# Side-chain swaps in a minibinder against GrpE

The target was protein GrpE from the Parcubacteria group.

Target sequence: MSEELKKEIEELKKKLEEAEKLKNEYLAGWQRARADFLNYKKEELERLGEMVKYAGETLILKILPILDNFEIAEKKLPEDLKNNENVKGILQIKNQILNFLKEQGVEEIKSVGERFDPNFHEVVEEVEMKDKEPGTIVEEIQKGYKINGRLLRPAKVKVAKKSN

Starting minibinder: NAYEEFLEAIIAATEELIEEAEELLDDVRRRGGLPAGERRYQVILRALRRVLARAERQLRRVRAQ

A model of the two together, with the target as the first chain:
Amino acid sequence: MSEELKKEIEELKKKLEEAEKLKNEYLAGWQRARADFLNYKKEELERLGEMVKYAGETLILKILPILDNFEIAEKKLPEDLKNNENVKGILQIKNQILNFLKEQGVEEIKSVGERFDPNFHEVVEEVEMKDKEPGTIVEEIQKGYKINGRLLRPAKVKVAKKSN
Amino acid sequence: NAYEEFLEAIIAATEELIEEAEELLDDVRRRGGLPAGERRYQVILRALRRVLARAERQLRRVRAQ
């Protein structure tokens, strides 16, 4: 092998080592920048997820008065119309809306027969009742709801009071 | 007529729900919303539109009598 070829090989080896060192430095920098971008993207997706959750809870709050209107309309129906197939079909969609709310963690607040709890109930009337313990809920005027244990809307109720 | 009043109340409530859900879905889409969240709104929107169409057909029949 000529001395010129050996010298050329050695020069190419040095250039290769320098290029690989520079490549590794750029690769490390690129990997660090990619990790930072992936972390930023993850944080942004979490922020958007919280915004979607908040927007969904806003829709839930707007659904509740509309469900009240469904129930008012249902209560006004004569009993013979409640067996009508079109009425039953329409009321089944109400049940689909209620199931959607349950999937979001929404629950009805228990009221009639329960003891008044100011964290979940709002008294609209006290009724004198001799056969009921004072503070027992005797009638629900408007349904209340909670989401994941938090109050969305209190139940409006009538409670028993003691005779004076 | 109790059936007519029921249909009118259901139509009004359902239209209001659809409007609110569509507005919210559009807002989420403008902000780059997540596909899973959008699918939940689309499921309820399809159900609401079926209720609306059924109630509107029945109301037309009742009023034609």

All structures and binding outcomes here were predicted by computer, and none was measured.

## Trial 1: Glu20→Leu and Ile44→Thr

With Glu20→Leu in the binder's first helix and Ile44→Thr in its second, predicted affinity held steady. Leu20 gave up a salt bridge to GrpE's Lys62 but lay against that residue and Leu59, while Thr44 lost isoleucine's contacts with the target's Ile97 and Phe100. New hydrophobic packing may have offset the losses. The starting design remained the parent, the best so far.

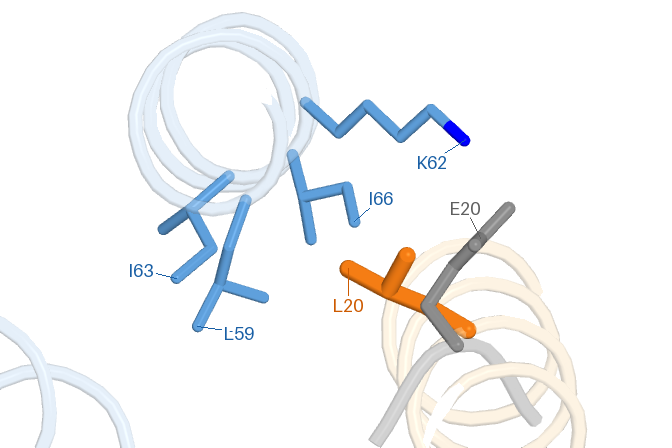
Glu20→Leu near GrpE's Leu59, Lys62, Ile63 and Ile66, with the old side chain gray, the new one orange and target residues blue. Each close-up shows one of several predicted models, with close polar atoms joined by dashes; the discussion ignores those that don't recur across predictions.

## Trial 2: Arg40→Lys and Ala55→Arg

Arg40→Lys and Ala55→Arg, both in the second helix, lowered predicted affinity. Arg40 had hydrogen-bonded to GrpE's Gln104, and Ala55 had grazed its Ile90. The variant could not be placed reliably. A long, charged arginine may fit poorly beside Ile90, but neither swap was tested alone.

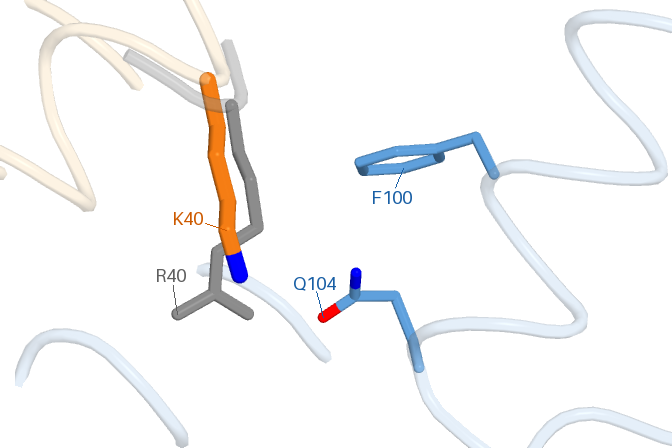
Arg40→Lys near GrpE's Phe100 and Gln104, with the variant overlaid on the parent's pose.

## Trial 3: Ala21→Thr and Ala55→Gly

Pairing Ala21→Thr with Ala55→Gly made little difference to predicted affinity. In the first helix, threonine turned a glancing contact with GrpE's Leu59 into real packing, while glycine lost the light touch on its Ile90. Neither swap was kept.

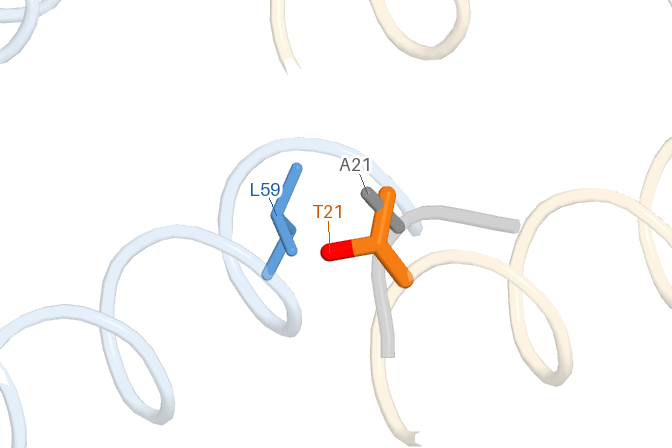
Ala21→Thr beside GrpE's Leu59.

## Trial 4: Arg40→Phe

Predicted affinity stayed level with Arg40→Phe. The hydrogen bond to GrpE's Gln104 gave way to a ring resting against its Gly56, Leu59, Ile60, Phe100 and Gln104. The binder's Tyr41 also lost a hydrogen bond to the target's backbone. Aromatic packing seemed a fair exchange for these polar contacts, and the parent stayed.

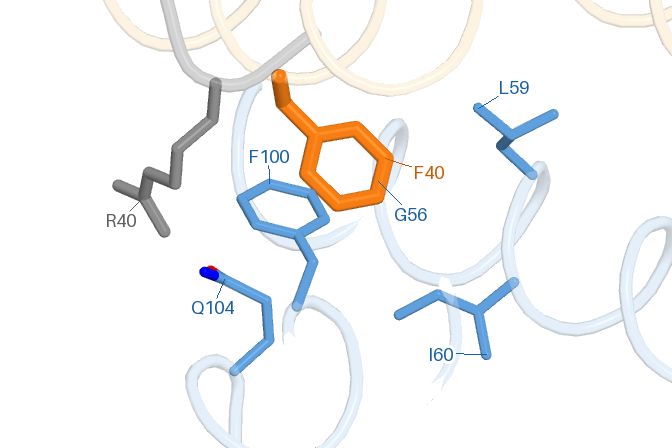
Arg40→Phe among GrpE's Gly56, Leu59, Ile60, Phe100 and Gln104.

## Trial 5: Ile10→Val and Arg40→His

Predicted affinity fell with Ile10→Val and Arg40→His, and the binding pose became uncertain. Ile10, in the first helix, had nestled against GrpE's Phe70 and Ile90. Valine, one carbon smaller, may have underfilled that spot, though replacing Arg40 could also have contributed.

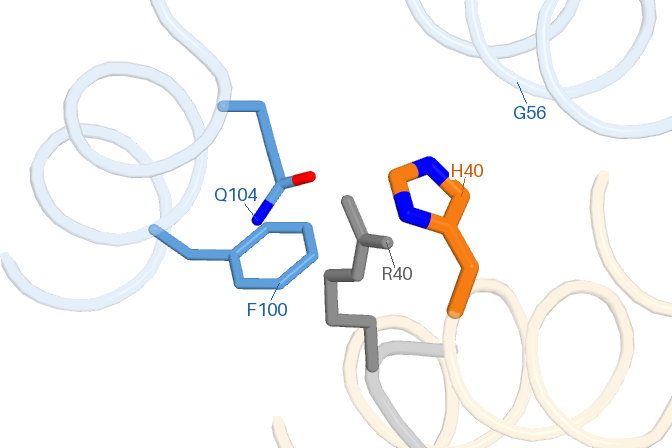
Arg40→His near GrpE's Gly56, Phe100 and Gln104.

## Trial 6: Phe6→Tyr and Ala55→Ser

Phe6→Tyr and Ala55→Ser raised predicted affinity, and this variant became the parent. Near the start of the first helix, Tyr6 kept phenylalanine's contacts with GrpE's Ala73, Leu77, Val87 and Ile90, lost Leu91 and added Glu74. A hydroxyl could suit that polar edge of a greasy patch. Ser55 only brushed the target's Ile90, as alanine had. This trial alone could not divide the credit.

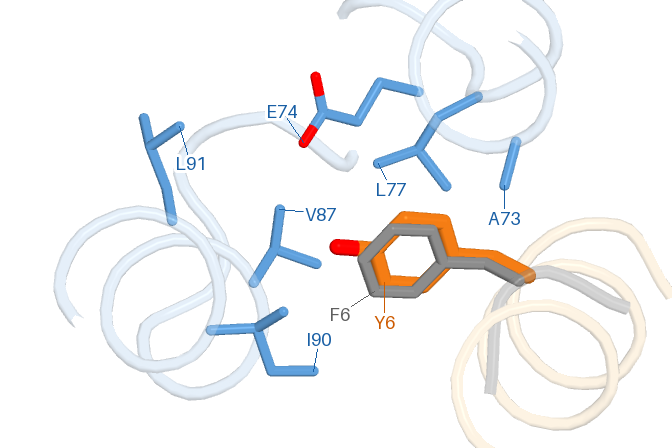
Phe6→Tyr among GrpE's Ala73, Glu74, Leu77, Val87, Ile90 and Leu91.

## Trial 7: Glu20→Asp and Ser55→Asp

Glu20→Asp with Ser55→Asp sent predicted affinity sharply down, leaving no dependable pose. The shorter Asp20 might have struggled to reach GrpE's Lys62, but an earlier variant had tolerated losing that salt bridge. Asp55 may have mattered more, since it put a charge where serine had bordered the target's hydrophobic Ile90.

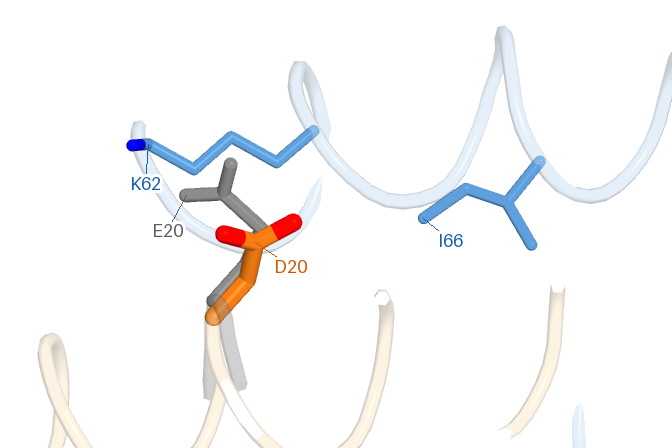
Glu20→Asp near GrpE's Lys62 and Ile66, with the variant overlaid on the parent's pose.

## Trial 8: Arg40→Glu and Val51→Asp

The combination of Arg40→Glu and Val51→Asp reduced predicted affinity. In the parent, these second-helix residues had leaned on GrpE's Phe100 and Ile93, respectively. The variant bound in a different pose, with Glu40 against the target's Ala35 and near its Asp36, and Asp51 near its Glu46. The acids probably suited the original hydrophobic surface poorly, and in the new pose both met like charges.

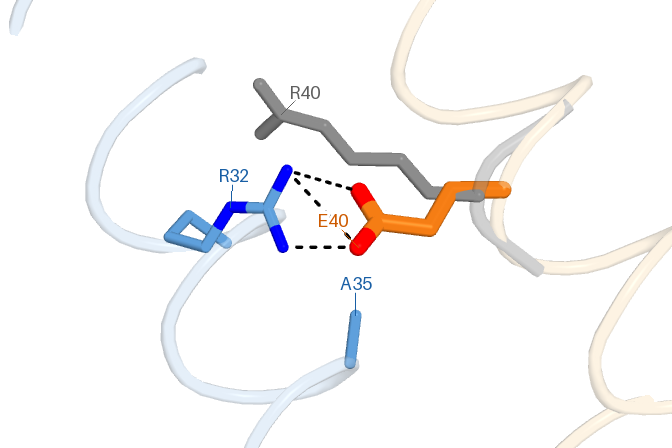
Arg40→Glu near GrpE's Arg32 and Ala35, with the old binder overlaid on the new pose.

## Trial 9: Leu34→Phe and Ser55→Lys

A steep fall in predicted affinity followed Leu34→Phe and Ser55→Lys. Leu34, in the loop between the binder's helices, had touched GrpE's Leu48. No trustworthy pose emerged, so crowding by the ring and a misplaced charge near the target's Ile90 both remained possible causes.

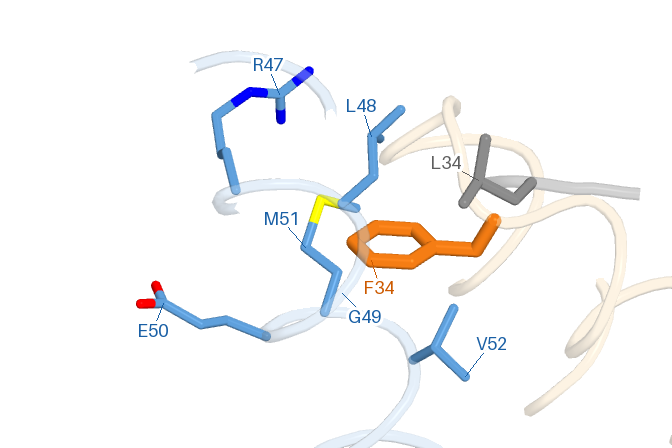
Leu34→Phe beside GrpE's Arg47 through Val52, with the variant overlaid on the parent's pose.

## Trial 10: Glu16→Phe and Gln58→Ser

Predicted affinity dropped with Glu16→Phe and Gln58→Ser. Glu16, in the first helix, had rested on GrpE's Ile66, and Gln58, in the second, on its Asn86. The variant's placement was too uncertain to show whether the bulky ring or the shorter serine was responsible.

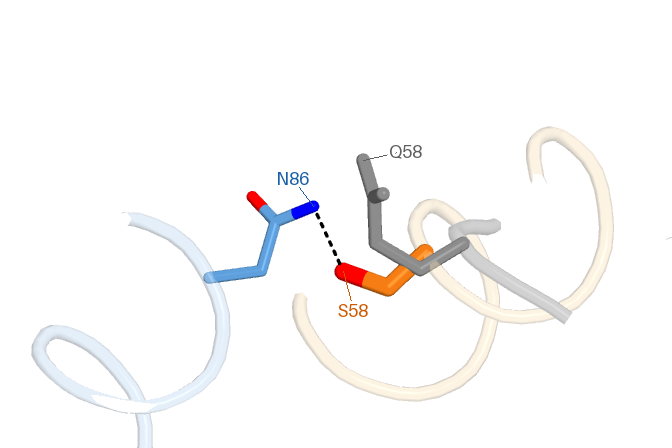
Gln58→Ser near GrpE's Asn86.

## Trial 11: Glu16→Asp

Glu16→Asp left predicted affinity essentially unchanged. Shortening the side chain kept its charge but drew it almost clear of GrpE's Ile66, suggesting that this contact contributed little. The parent kept Glu16.

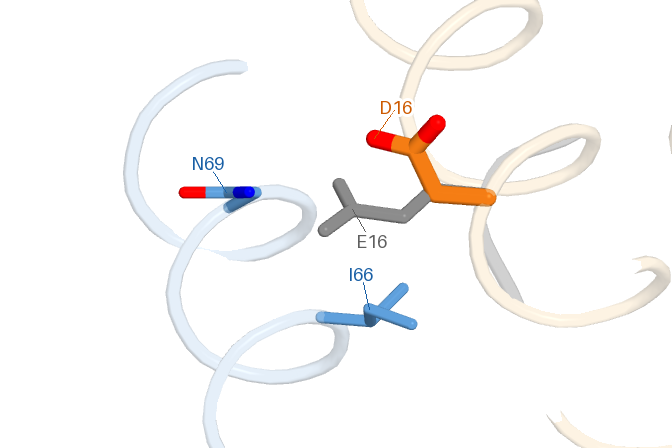
Glu16→Asp beside GrpE's Ile66 and Asn69.

## Trial 12: Ser55→Asn and Gln58→Arg

Together, Ser55→Asn and Gln58→Arg cut predicted affinity severely. The old residues had sat about a helical turn apart, by GrpE's Ile90 and Asn86, and the variant had no reliable pose. Asparagine is uncharged, so size may have been a problem at position 55, although Arg58 could equally have disrupted the fit.

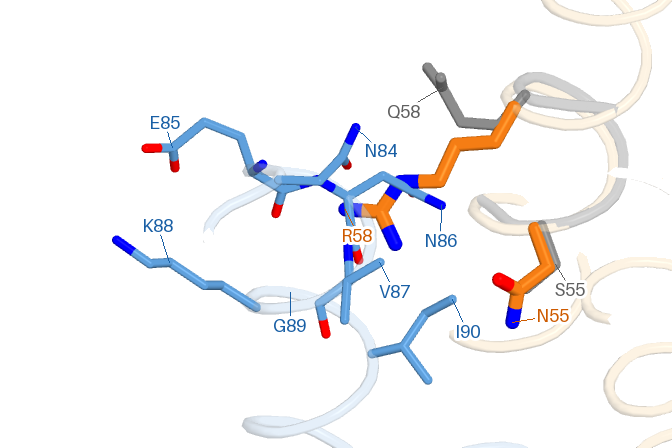
Ser55→Asn and Gln58→Arg beside GrpE's Asn84 through Ile90, with the variant overlaid on the parent's pose.

## Trial 13: Tyr6→Phe

Reverting with Tyr6→Phe lowered predicted affinity. The ring still met GrpE's Ala73, Leu77 and Ile90 but lost Glu74 and Val87, and the binder's Tyr3 came away from the target's Asn84. Because Ser55 stayed in place, this isolated an advantage of tyrosine over phenylalanine, and Tyr6 was retained.

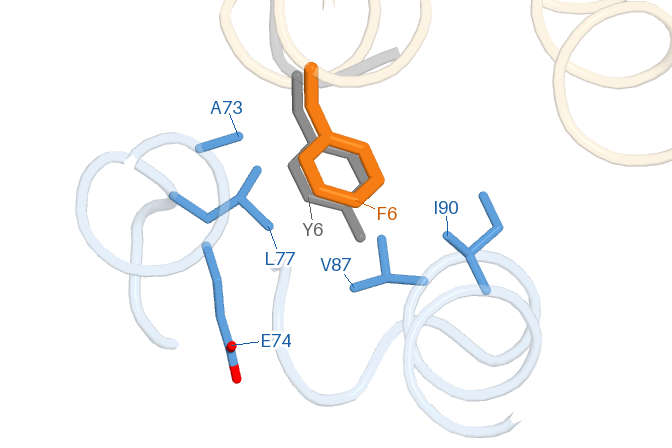
Tyr6→Phe among GrpE's Ala73, Glu74, Leu77, Val87 and Ile90.

## Trial 14: Ile10→Thr and Ala13→Gly

Predicted affinity declined with Ile10→Thr and Ala13→Gly, and the pose was left in doubt. Both original residues had lain against GrpE's Phe70, with Ile10 also reaching its Ile90. The swaps removed nonpolar surface, and glycine may also have loosened the first helix.

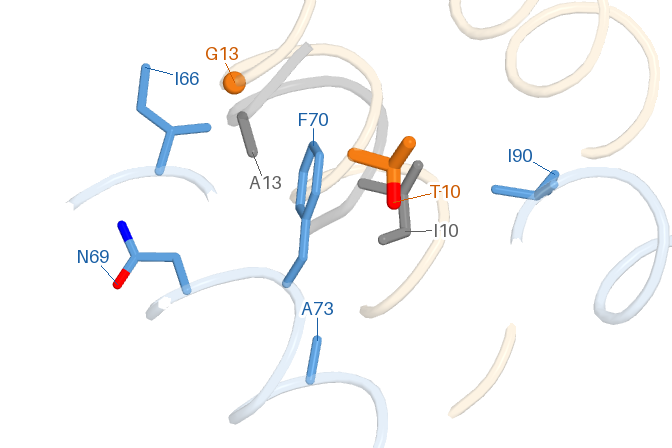
Ile10→Thr and Ala13→Gly near GrpE's Ile66, Asn69, Phe70, Ala73 and Ile90.

## Trial 15: Ile10→Thr

On its own, Ile10→Thr also weakened predicted affinity. Again there was no convincing pose, so this swap was enough to do harm without Gly13. Threonine branches like isoleucine but is smaller and more polar, probably a poor match for GrpE's Phe70 and Ile90. The earlier loss with Val10 fitted a need for hydrophobic bulk here.

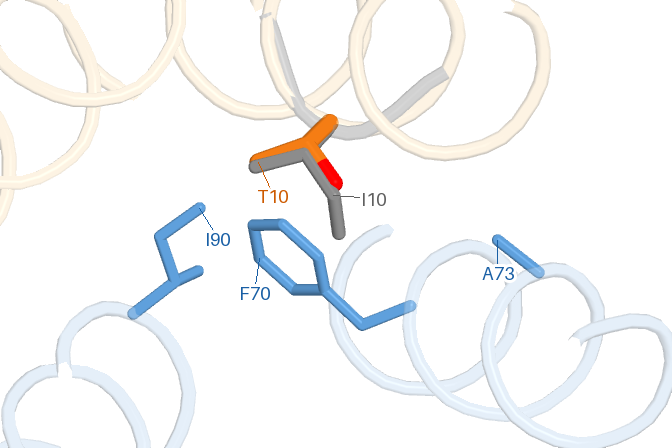
Ile10→Thr near GrpE's Phe70, Ala73 and Ile90.

## Trial 16: Tyr6→Leu

Predicted affinity rose greatly with Tyr6→Leu, making this the new parent. The binder shifted: Leu6 kept GrpE's Ala73 and Ile90, left Glu74, Leu77 and Val87, and picked up Asn69. The binder's Tyr3 and Leu7 now both met the target's Ile90, and Tyr3 also reached its Asn86. Tyrosine had apparently been the better ring, but a smaller, branched side chain may have let the helix settle in a way neither ring allowed.

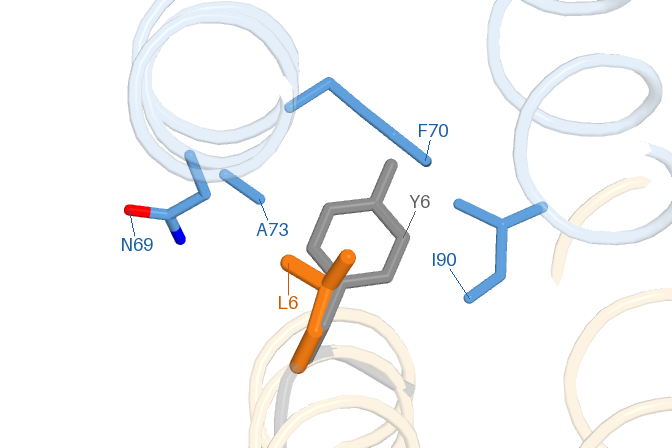
Tyr6→Leu near GrpE's Asn69, Phe70, Ala73 and Ile90, with the old binder overlaid on the new pose.

## Trial 17: Arg50→Glu and Gln65→Ser

Arg50→Glu and Gln65→Ser hardly moved predicted affinity. Position 50, in the second helix, only skimmed GrpE's Gln96 with either charge. At the binder's C-terminus, serine preserved glutamine's hydrogen bond to the target's Asn86. Both positions seemed tolerant of these polar swaps, and the parent stood.

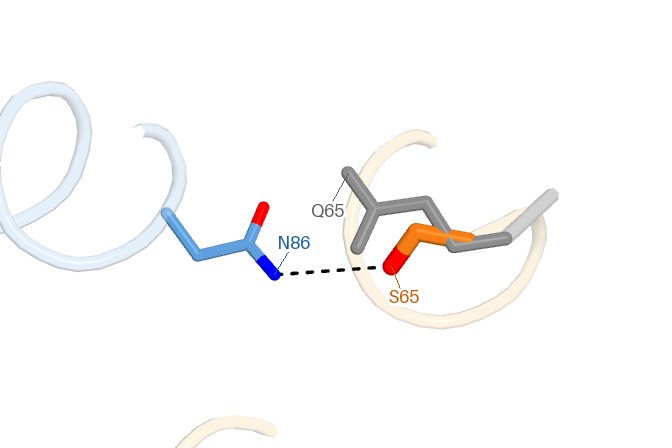
Gln65→Ser beside GrpE's Asn86.

## Trial 18: Val43→Thr and Leu48→Met

No clear change in predicted affinity came from Val43→Thr and Leu48→Met in the second helix. Thr43, like valine, made only faint contact with GrpE's Phe100 and Gln104. Flexible, hydrophobic Met48 kept leucine's contact with the target's Ile63 and added Phe100. The extra packing brought no evident net benefit, and neither swap was carried forward.

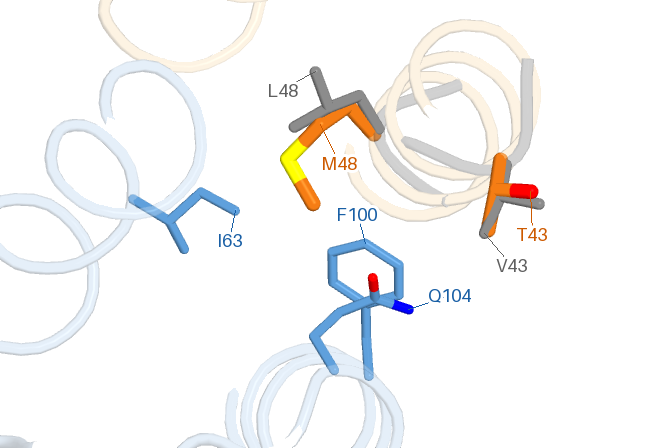
Val43→Thr and Leu48→Met near GrpE's Ile63, Phe100 and Gln104.

## Trial 19: Leu7→Lys and Arg50→Asn

With Leu7→Lys and Arg50→Asn, predicted affinity plunged. Lys7 still lay on GrpE's Ile90, and Asn50 remained on the fringe of its Gln96. However, the binder's Leu6 lost the target's Ala73, and its Tyr3 and Val62 lost the target's Asn86. Position 50 had already tolerated glutamate, so a charge against Ile90 was the likelier cause, though it was not tested alone.

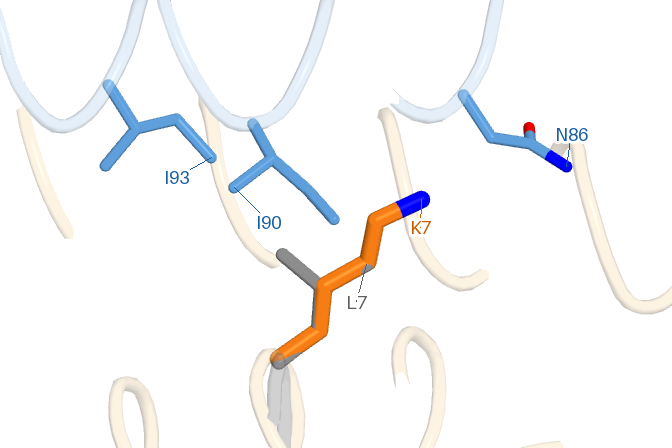
Leu7→Lys near GrpE's Asn86, Ile90 and Ile93.

## The final design

The best design came from trial 16 and differed from the start by Phe6→Leu and Ala55→Ser. Its predicted affinity was much higher, and its interface was modelled with confidence.

Final sequence: NAYEELLEAIIAATEELIEEAEELLDDVRRRGGLPAGERRYQVILRALRRVLARSERQLRRVRAQ

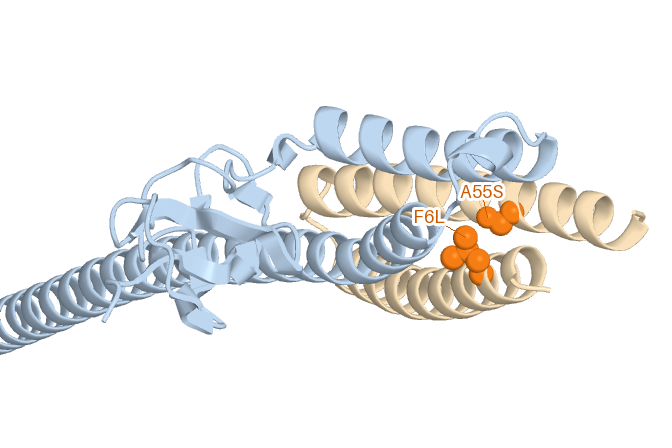
The final complex, with GrpE pale blue, the binder pale orange and side chains that differ from the start as orange spheres.

## What GrpE wants from a binder

The predictions favored a hydrophobic stripe along the binder's first helix. Tyr3, Leu6 and Leu7 gathered around GrpE's Ile90, while Ile10 covered its Ile66 and Phe70. Leucine did best at position 6, followed by tyrosine and then phenylalanine. Position 10 preferred isoleucine to threonine, and position 7 probably needed to stay nonpolar.

Farther along, the binder's Leu17, Leu24, Tyr41, Ile44, Leu48 and Val51 covered a largely hydrophobic surface that included the target's Leu59, Ile63, Ile97 and Phe100. Polar links ran from the binder's Glu20, Arg40, Arg54, Arg61 and Gln65 to GrpE's Lys62, Gln104, Gln96, Glu85 and Asn86, respectively. Some seemed replaceable, as variants with Leu20, Phe40 or Ser65 held their predicted affinity.

The predictions also favored a small residue at binder position 55. Alanine, glycine and serine appeared tolerable, whereas every variant with something larger fared worse, though always alongside a second swap. The main things to avoid appeared to be bulk at that position, a smaller side chain at position 10, and new charges facing GrpE's hydrophobic surface.